The binder covered a largely helical face of its target, the large subunit of the splicing factor U2 snRNP auxiliary factor from Betaproteobacteria (the sequence may represent a single domain). Nonpolar side chains made up much of this surface, with strand and loop residues completing the site. The binder was a nanobody, numbered here sequentially along its chain rather than by an antibody scheme.

Target sequence: MATIFISSLPFRADEAFIRNLFSPFGRVVSVDLHADWVNPTHEPYAYVDLETSDPKLAVDALDGQKFGQNHIRVHKRVILPTSPVKAV

Starting nanobody: EVQLVESGGRLVRTGGSLRLSCAASGFTSSNVLMGWFRQAPGKEREVVAAILTKTGSSWHADFVKGRFTISRDNAKNTVYLQMNSLKPEDTAVYYCAALEFTPSPEVDLYWGQGTQVTVSS

A model of the two together, with the target as the first chain:
Amino acid sequence: MATIFISSLPFRADEAFIRNLFSPFGRVVSVDLHADWVNPTHEPYAYVDLETSDPKLAVDALDGQKFGQNHIRVHKRVILPTSPVKAV
Amino acid sequence: EVQLVESGGRLVRTGGSLRLSCAASGFTSSNVLMGWFRQAPGKEREVVAAILTKTGSSWHADFVKGRFTISRDNAKNTVYLQMNSLKPEDTAVYYCAALEFTPSPEVDLYWGQGTQVTVSS
């Protein structure tokens, strides 16, 4: 199991968007999405727990992909209890 | 509308070779990630290989490295999986899948119906 951090998500990205993005690469165990859809200047981010035999493949294929004006950032992480929080 | 049609799955002997094809149509974007995935009965789906159709960048799972190769022919909108040195544990239904990256906050995921590969001793 790998925990993946994804950021610079497009405005209004939701859990379904995240699940569709990672589902080809393995079983999505959990999505911890941080989004504020009332504030369009907020860039959503998420932690994704993915059961995959090749987490590097998922990261490399997805990092930098463009959605509208956003280039998403994808990195493999060990997630500790504290999530990044940005005041809006 | 997007359609993915797999072909090429059949029974082969251990050590044999097989080429799978996935013909695609209906994408509105050139920014598509296509891949091959497999699922044996009672097992979870696993990624085999993926390719970006725009750039040709490709990735292979560690368990198939050196034996399977993903490739593309953009003129035919077709992605291939060349499978060599086949083993009984490669027996599975092989699915073609695609992620179409769109400008809206959506990623569209498409699956083919699958093609059976069976590797006998």

The target's helices contributed F17, N20, L21, S23, P24, F25, L57, A61 and L62, and a strand carrying Q65 and F67 led into a loop at G68. The starting nanobody met this surface with CDR3 (L99, F101, P103, P105, V107, L109), CDR1 (N31, L33), CDR2 (W59) and framework residues including F37 and V47. Every structure and binding outcome here was predicted, and none was measured. Each mutant was built on and compared with the incumbent, the best design up to that point.

## Mutant 1: L109->S

L109->S in CDR3 lowered predicted affinity. The leucine had rested against target N20 and P24, and the serine mutant could not be placed reliably. A small polar side chain probably left that part of the helix uncovered.

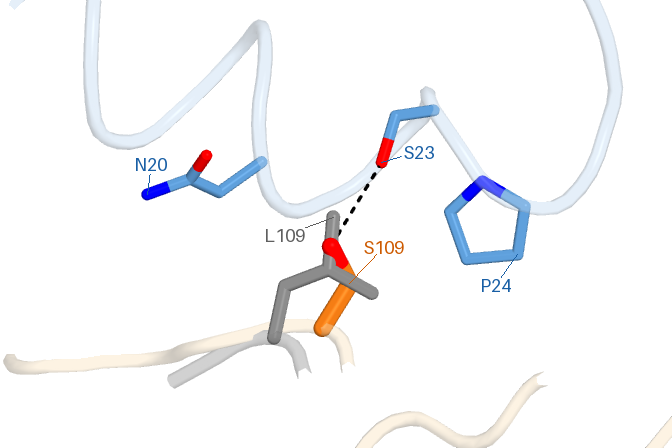
L109->S beside target N20, S23 and P24, with the old side chain in gray, the new one in orange and target residues in blue. In every panel, a dashed line is a polar contact in that particular model; the text counts only contacts that most of the models share.

## Mutant 2: L33->Y

With L33->Y in CDR1, computed binding went down sharply. L33 had packed against target F25 and A61. No dependable pose emerged for the tyrosine, whose long, rigid side chain may have been too large for the space between them.

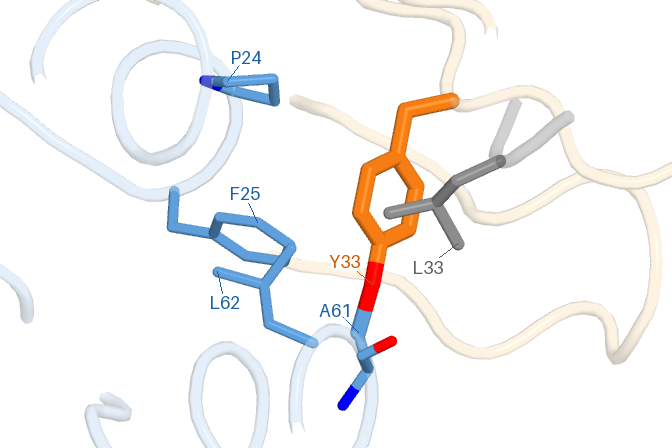
L33->Y with target P24, F25, A61 and L62.

## Mutant 3: L99->F + L109->R

L99->F + L109->R made a much poorer predicted binder. These CDR3 leucines had shared target P24, with L99 also touching target L21 and L109 touching target N20. Added bulk or added charge could have disrupted that packing, but the modelled complex was uncertain, and this pair alone could not separate the two.

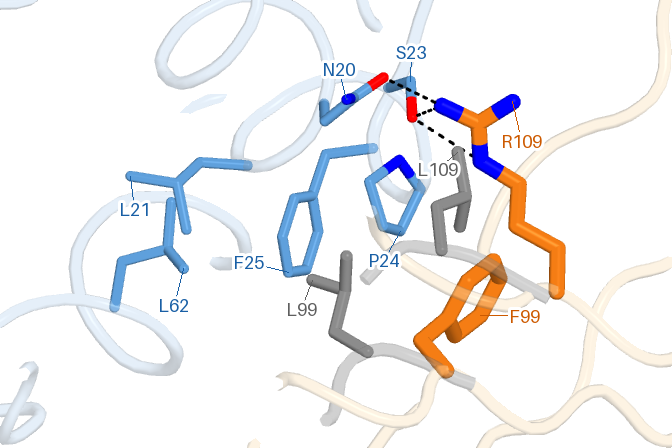
L99->F + L109->R among target N20, L21, S23, P24, F25 and L62.

## Mutant 4: L99->F

L99->F alone was predicted to be strongly deleterious. Leucine's fit against target L21 and P24 gave way to an uncertain pose, suggesting too little room for a ring. This mutation was therefore enough to cause a large loss, and the effect of arginine at binder position 109 remained unknown.

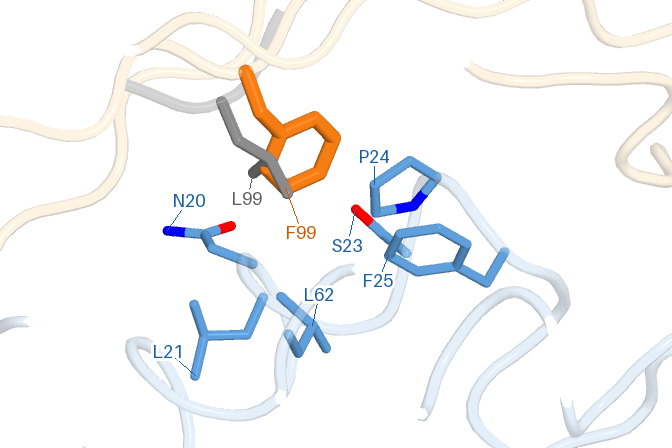
L99->F near target L21, P24, F25 and L62.

## Mutant 5: L99->H

Predicted affinity was far lower with L99->H. The mutant had no trustworthy placement to compare with leucine's packing on target L21 and P24. Histidine and phenylalanine differ in polarity but both carry flat rings, so shape was a plausible common cause.

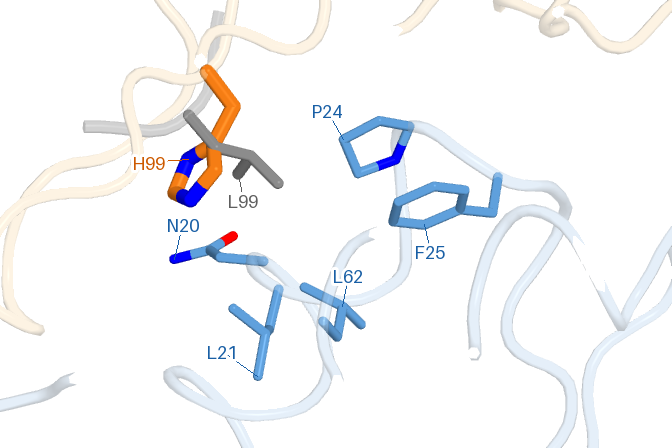
L99->H with target N20, L21, P24, F25 and L62.

## Mutant 6: F101->L

F101->L in CDR3 brought computed binding down. The phenylalanine had lain across target L62, Q65 and F67. Leucine kept the nonpolar character but probably covered less of that patch, although the pose was too uncertain to confirm it.

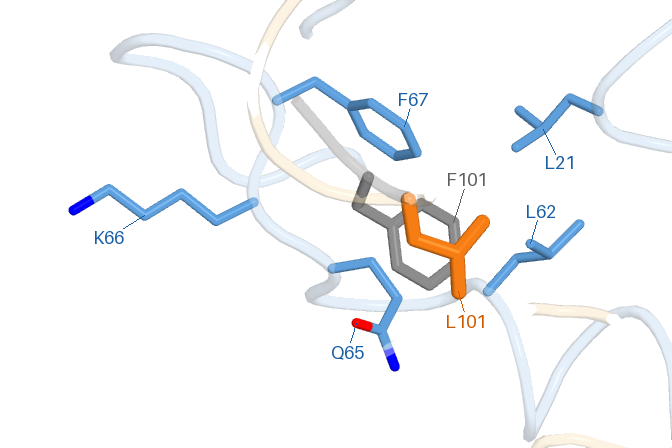
F101->L beside target L21, L62, Q65, K66 and F67.

## Mutant 7: A50->F

The CDR2 mutant A50->F was a poorer predicted binder. Alanine had only grazed target L57, and the phenylalanine version found no well-defined position on the target. The light contact may have concealed a gap too narrow for a ring.

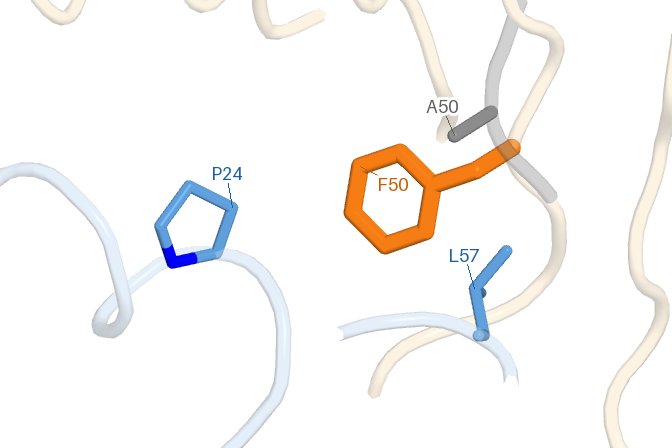
A50->F with target P24 and L57.

## Mutant 8: L52->Y

L52->Y, also in CDR2, was predicted to be deleterious. The leucine had made marginal contact with target Q65, and the mutant gave no reliable complex. The contacts did not explain the loss.

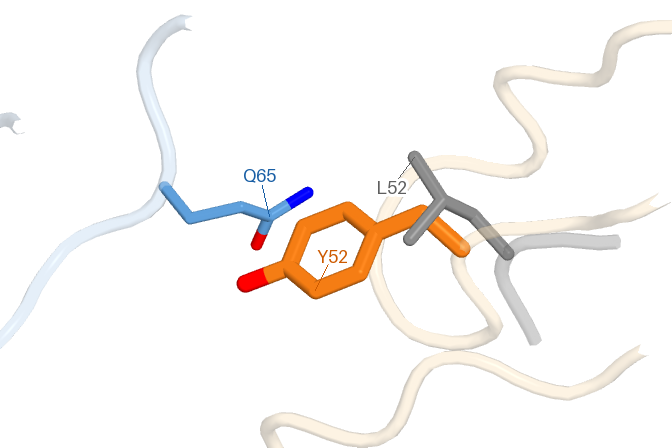
L52->Y next to target Q65.

## Mutant 9: P103->G

With P103->G in CDR3, computed binding went up sharply, and this mutant replaced the starting design as the incumbent. Glycine kept the hydrogen bond that proline's backbone had made with the backbone of target G68. Elsewhere, target P24 gained contact with binder V47 and lost it with binder L99. These modest changes did not account for so large a gain. Proline restricts backbone geometry whereas glycine frees it, so the loop may have reached the same hydrogen bond with less strain.

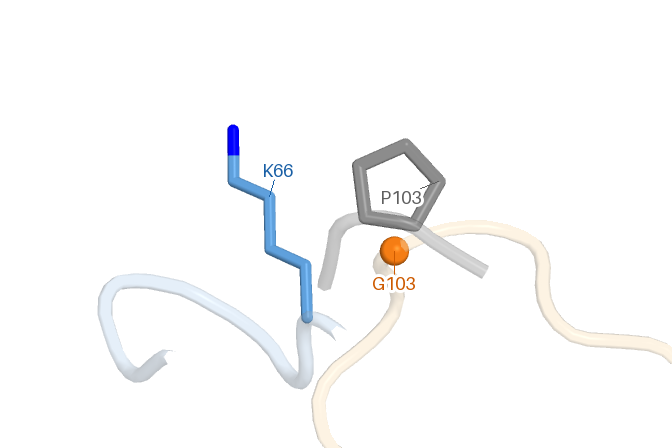
P103->G near target K66, with the previous binder superimposed on the new pose.

## Mutant 10: F101->L + V107->L

F101->L + V107->L, both in CDR3, gave much lower predicted affinity than the new incumbent. L101 retained target Q65 and F67 but lost L62. L107 kept valine's contacts with target F17 and L21, added F67, and met N20 through a backbone hydrogen bond in place of packing.

The whole nanobody also shifted. Binder V47 picked up target F25 and L57, and binder W59 picked up target D60. Meanwhile, binder N31 lost its hydrogen bond to target Q65, and binder L33 and F37 left target P24 and S23, respectively. The new contacts apparently did not compensate, though neither mutation could be singled out from this pair.

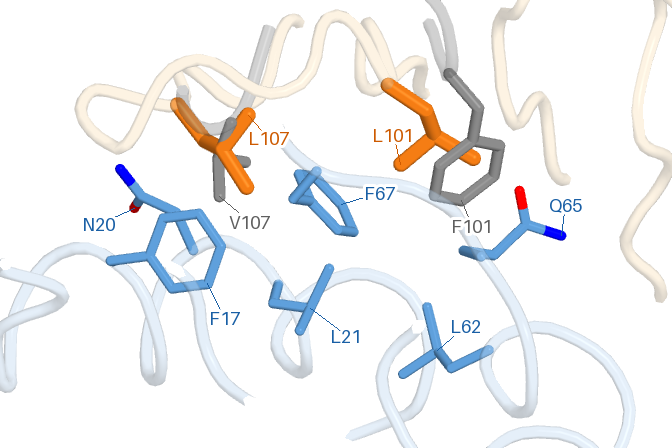
F101->L + V107->L with target F17, N20, L21, L62, Q65 and F67.

## Mutant 11: F101->L

F101->L alone, now on the G103 background, was a far poorer predicted binder. Leucine held on to target Q65 but no longer reached L62 or F67. Binder V107 gained target F67, while binder V47 and P105 lost target P24 and G68, respectively. With losses on both backgrounds, the broad aromatic ring appeared necessary to span this patch.

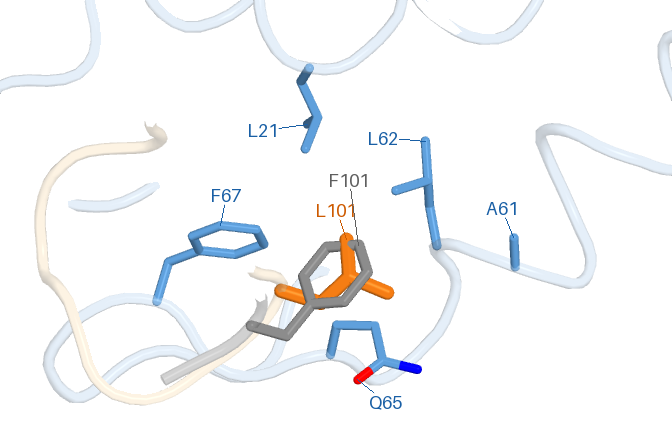
F101->L among target L21, A61, L62, Q65 and F67.

## Mutant 12: S58->T

Computed binding went down with S58->T in CDR2. Serine had just brushed target L57, and threonine made no consistent target contact. So small a difference left the result unexplained.

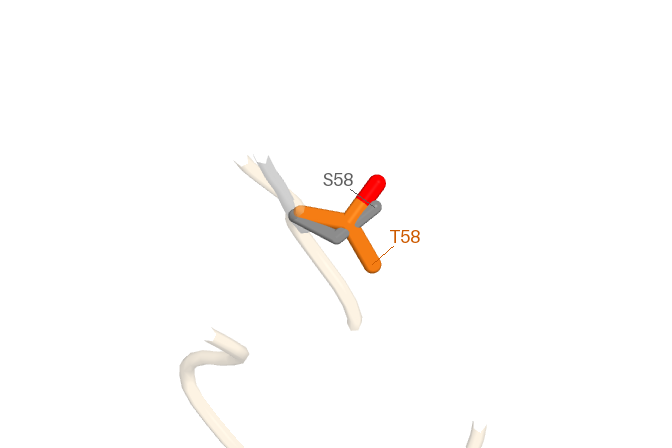
S58->T with the previous binder overlaid on the new pose and no target residue near enough to draw.

## Mutant 13: W59->M

W59->M in CDR2 was predicted to be beneficial and was carried forward. In the incumbent, tryptophan had contacted target P24, F25 and L57, of which methionine kept F25 and L57. A slimmer, flexible nonpolar chain may have settled between them more easily than the rigid indole, even while touching less of the target.

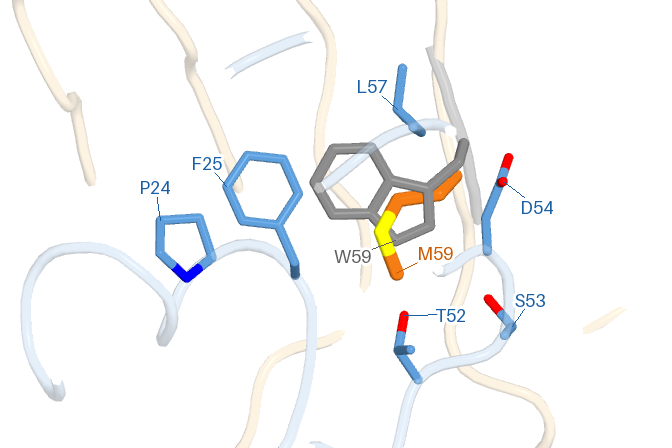
W59->M with target P24, F25, T52, S53, D54 and L57.

## Mutant 14: F101->N + V107->N

Predicted affinity fell steeply with F101->N + V107->N. F101 had covered target L62, Q65 and F67, and V107 had covered target F17, N20 and L21. The mutant yielded no credible pose. Polar amides are costly to bury against mostly nonpolar surfaces, which likely contributed, but each mutation's share was unresolved.

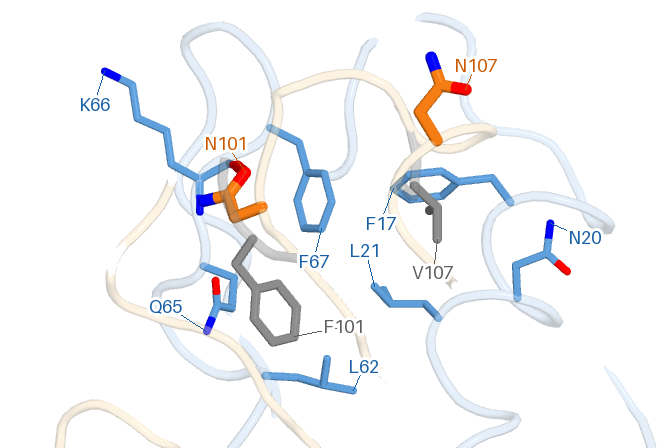
F101->N + V107->N facing target F17, N20, L21, L62, Q65, K66 and F67.

## Mutant 15: L33->V + S57->K

L33->V + S57->K produced a better predicted binder, which became the incumbent. In CDR1, valine kept target F25 and gave up P24. In CDR2, lysine packed against target L57, which serine had scarcely reached, presumably using the nonpolar stem of its long side chain. New contacts also formed between binder A50 and target P24, binder M59 and target D54, and binder L99 and target L21. The nanobody may have seated more closely, but the gain could be assigned only to the pair.

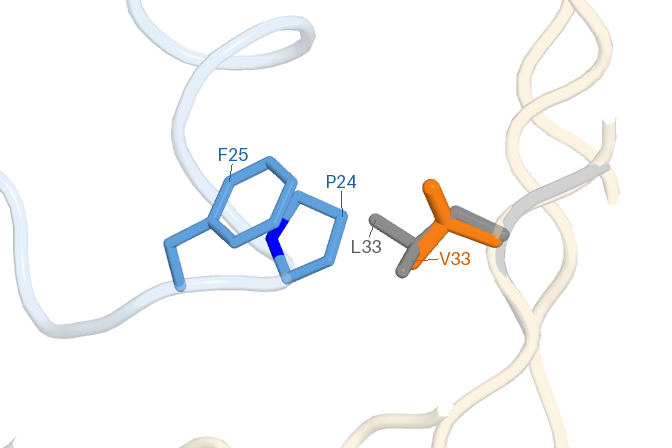
L33->V beside target P24 and F25.

## Mutant 16: V33->I

V33->I was predicted to be about neutral, so valine stayed. Isoleucine kept target F25 and also reached P24, while binder F37 lost its own contact with that proline. The two changes may have cancelled out.

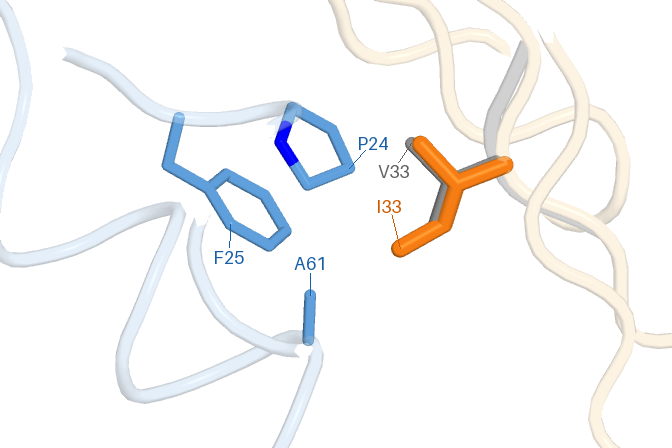
V33->I with target P24, F25 and A61.

## Mutant 17: S58->K

S58->K left computed binding essentially unchanged and was not kept. Lysine, like serine, only skimmed target L57, suggesting that it pointed mostly into solvent. Since a long charged chain was tolerated here, threonine's earlier cost may have come from its branching close to the backbone.

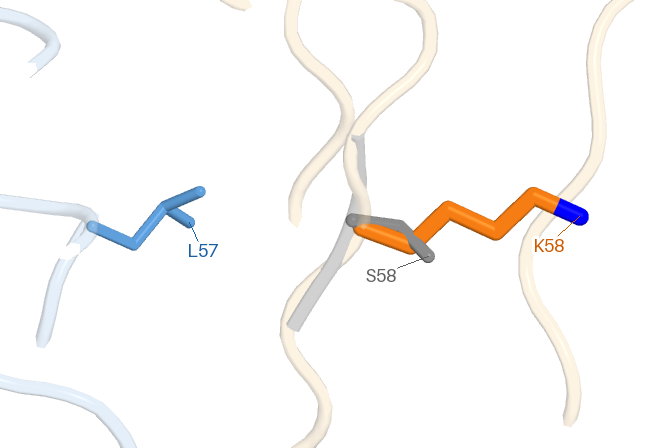
S58->K near target L57.

## The final design

The best design overall was mutant 15, carrying L33->V + S57->K + W59->M + P103->G relative to the start. Its predicted affinity was far higher than the starting nanobody's, and its interface was modelled with confidence.

Final nanobody: EVQLVESGGRLVRTGGSLRLSCAASGFTSSNVVMGWFRQAPGKEREVVAAILTKTGKSMHADFVKGRFTISRDNAKNTVYLQMNSLKPEDTAVYYCAALEFTGSPEVDLYWGQGTQVTVSS

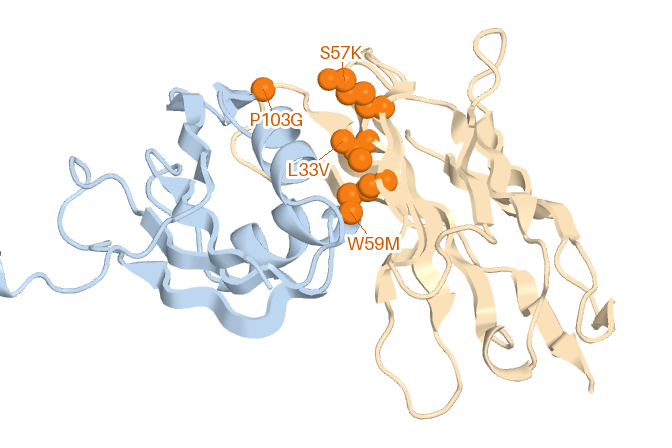
The final complex, with the target in pale blue, the binder in pale orange and side chains that differ from the start as orange spheres.

## What this target wants from a binder

The predictions favored closely fitted nonpolar side chains, especially in CDR3. They favored leucine at binder position 99 against target L21 and P24, phenylalanine at 101 across target L62, Q65 and F67, and leucine at 109 beside target N20. Binder V107 covered target F17, N20 and L21, although it was never varied alone. Glycine was strongly preferred to proline at binder position 103. In the final model, the backbones of binder G103 and S104 hydrogen-bonded to target G68, and binder N31 hydrogen-bonded to target Q65.

Around target P24, F25 and L57, the predictions favored aliphatic or flexible binder side chains: valine or isoleucine at 33, methionine over tryptophan at 59, and lysine at 57, introduced only together with V33. Binder framework residues F37 and V47 added packing on target P24.

The predictions argued against rings at binder position 99, tyrosine at 33 or 52, phenylalanine at 50, leucine at 101 and threonine at 58. They also disfavored making the CDR3 contacts polar, whether by serine at 109 or by paired asparagines at 101 and 107.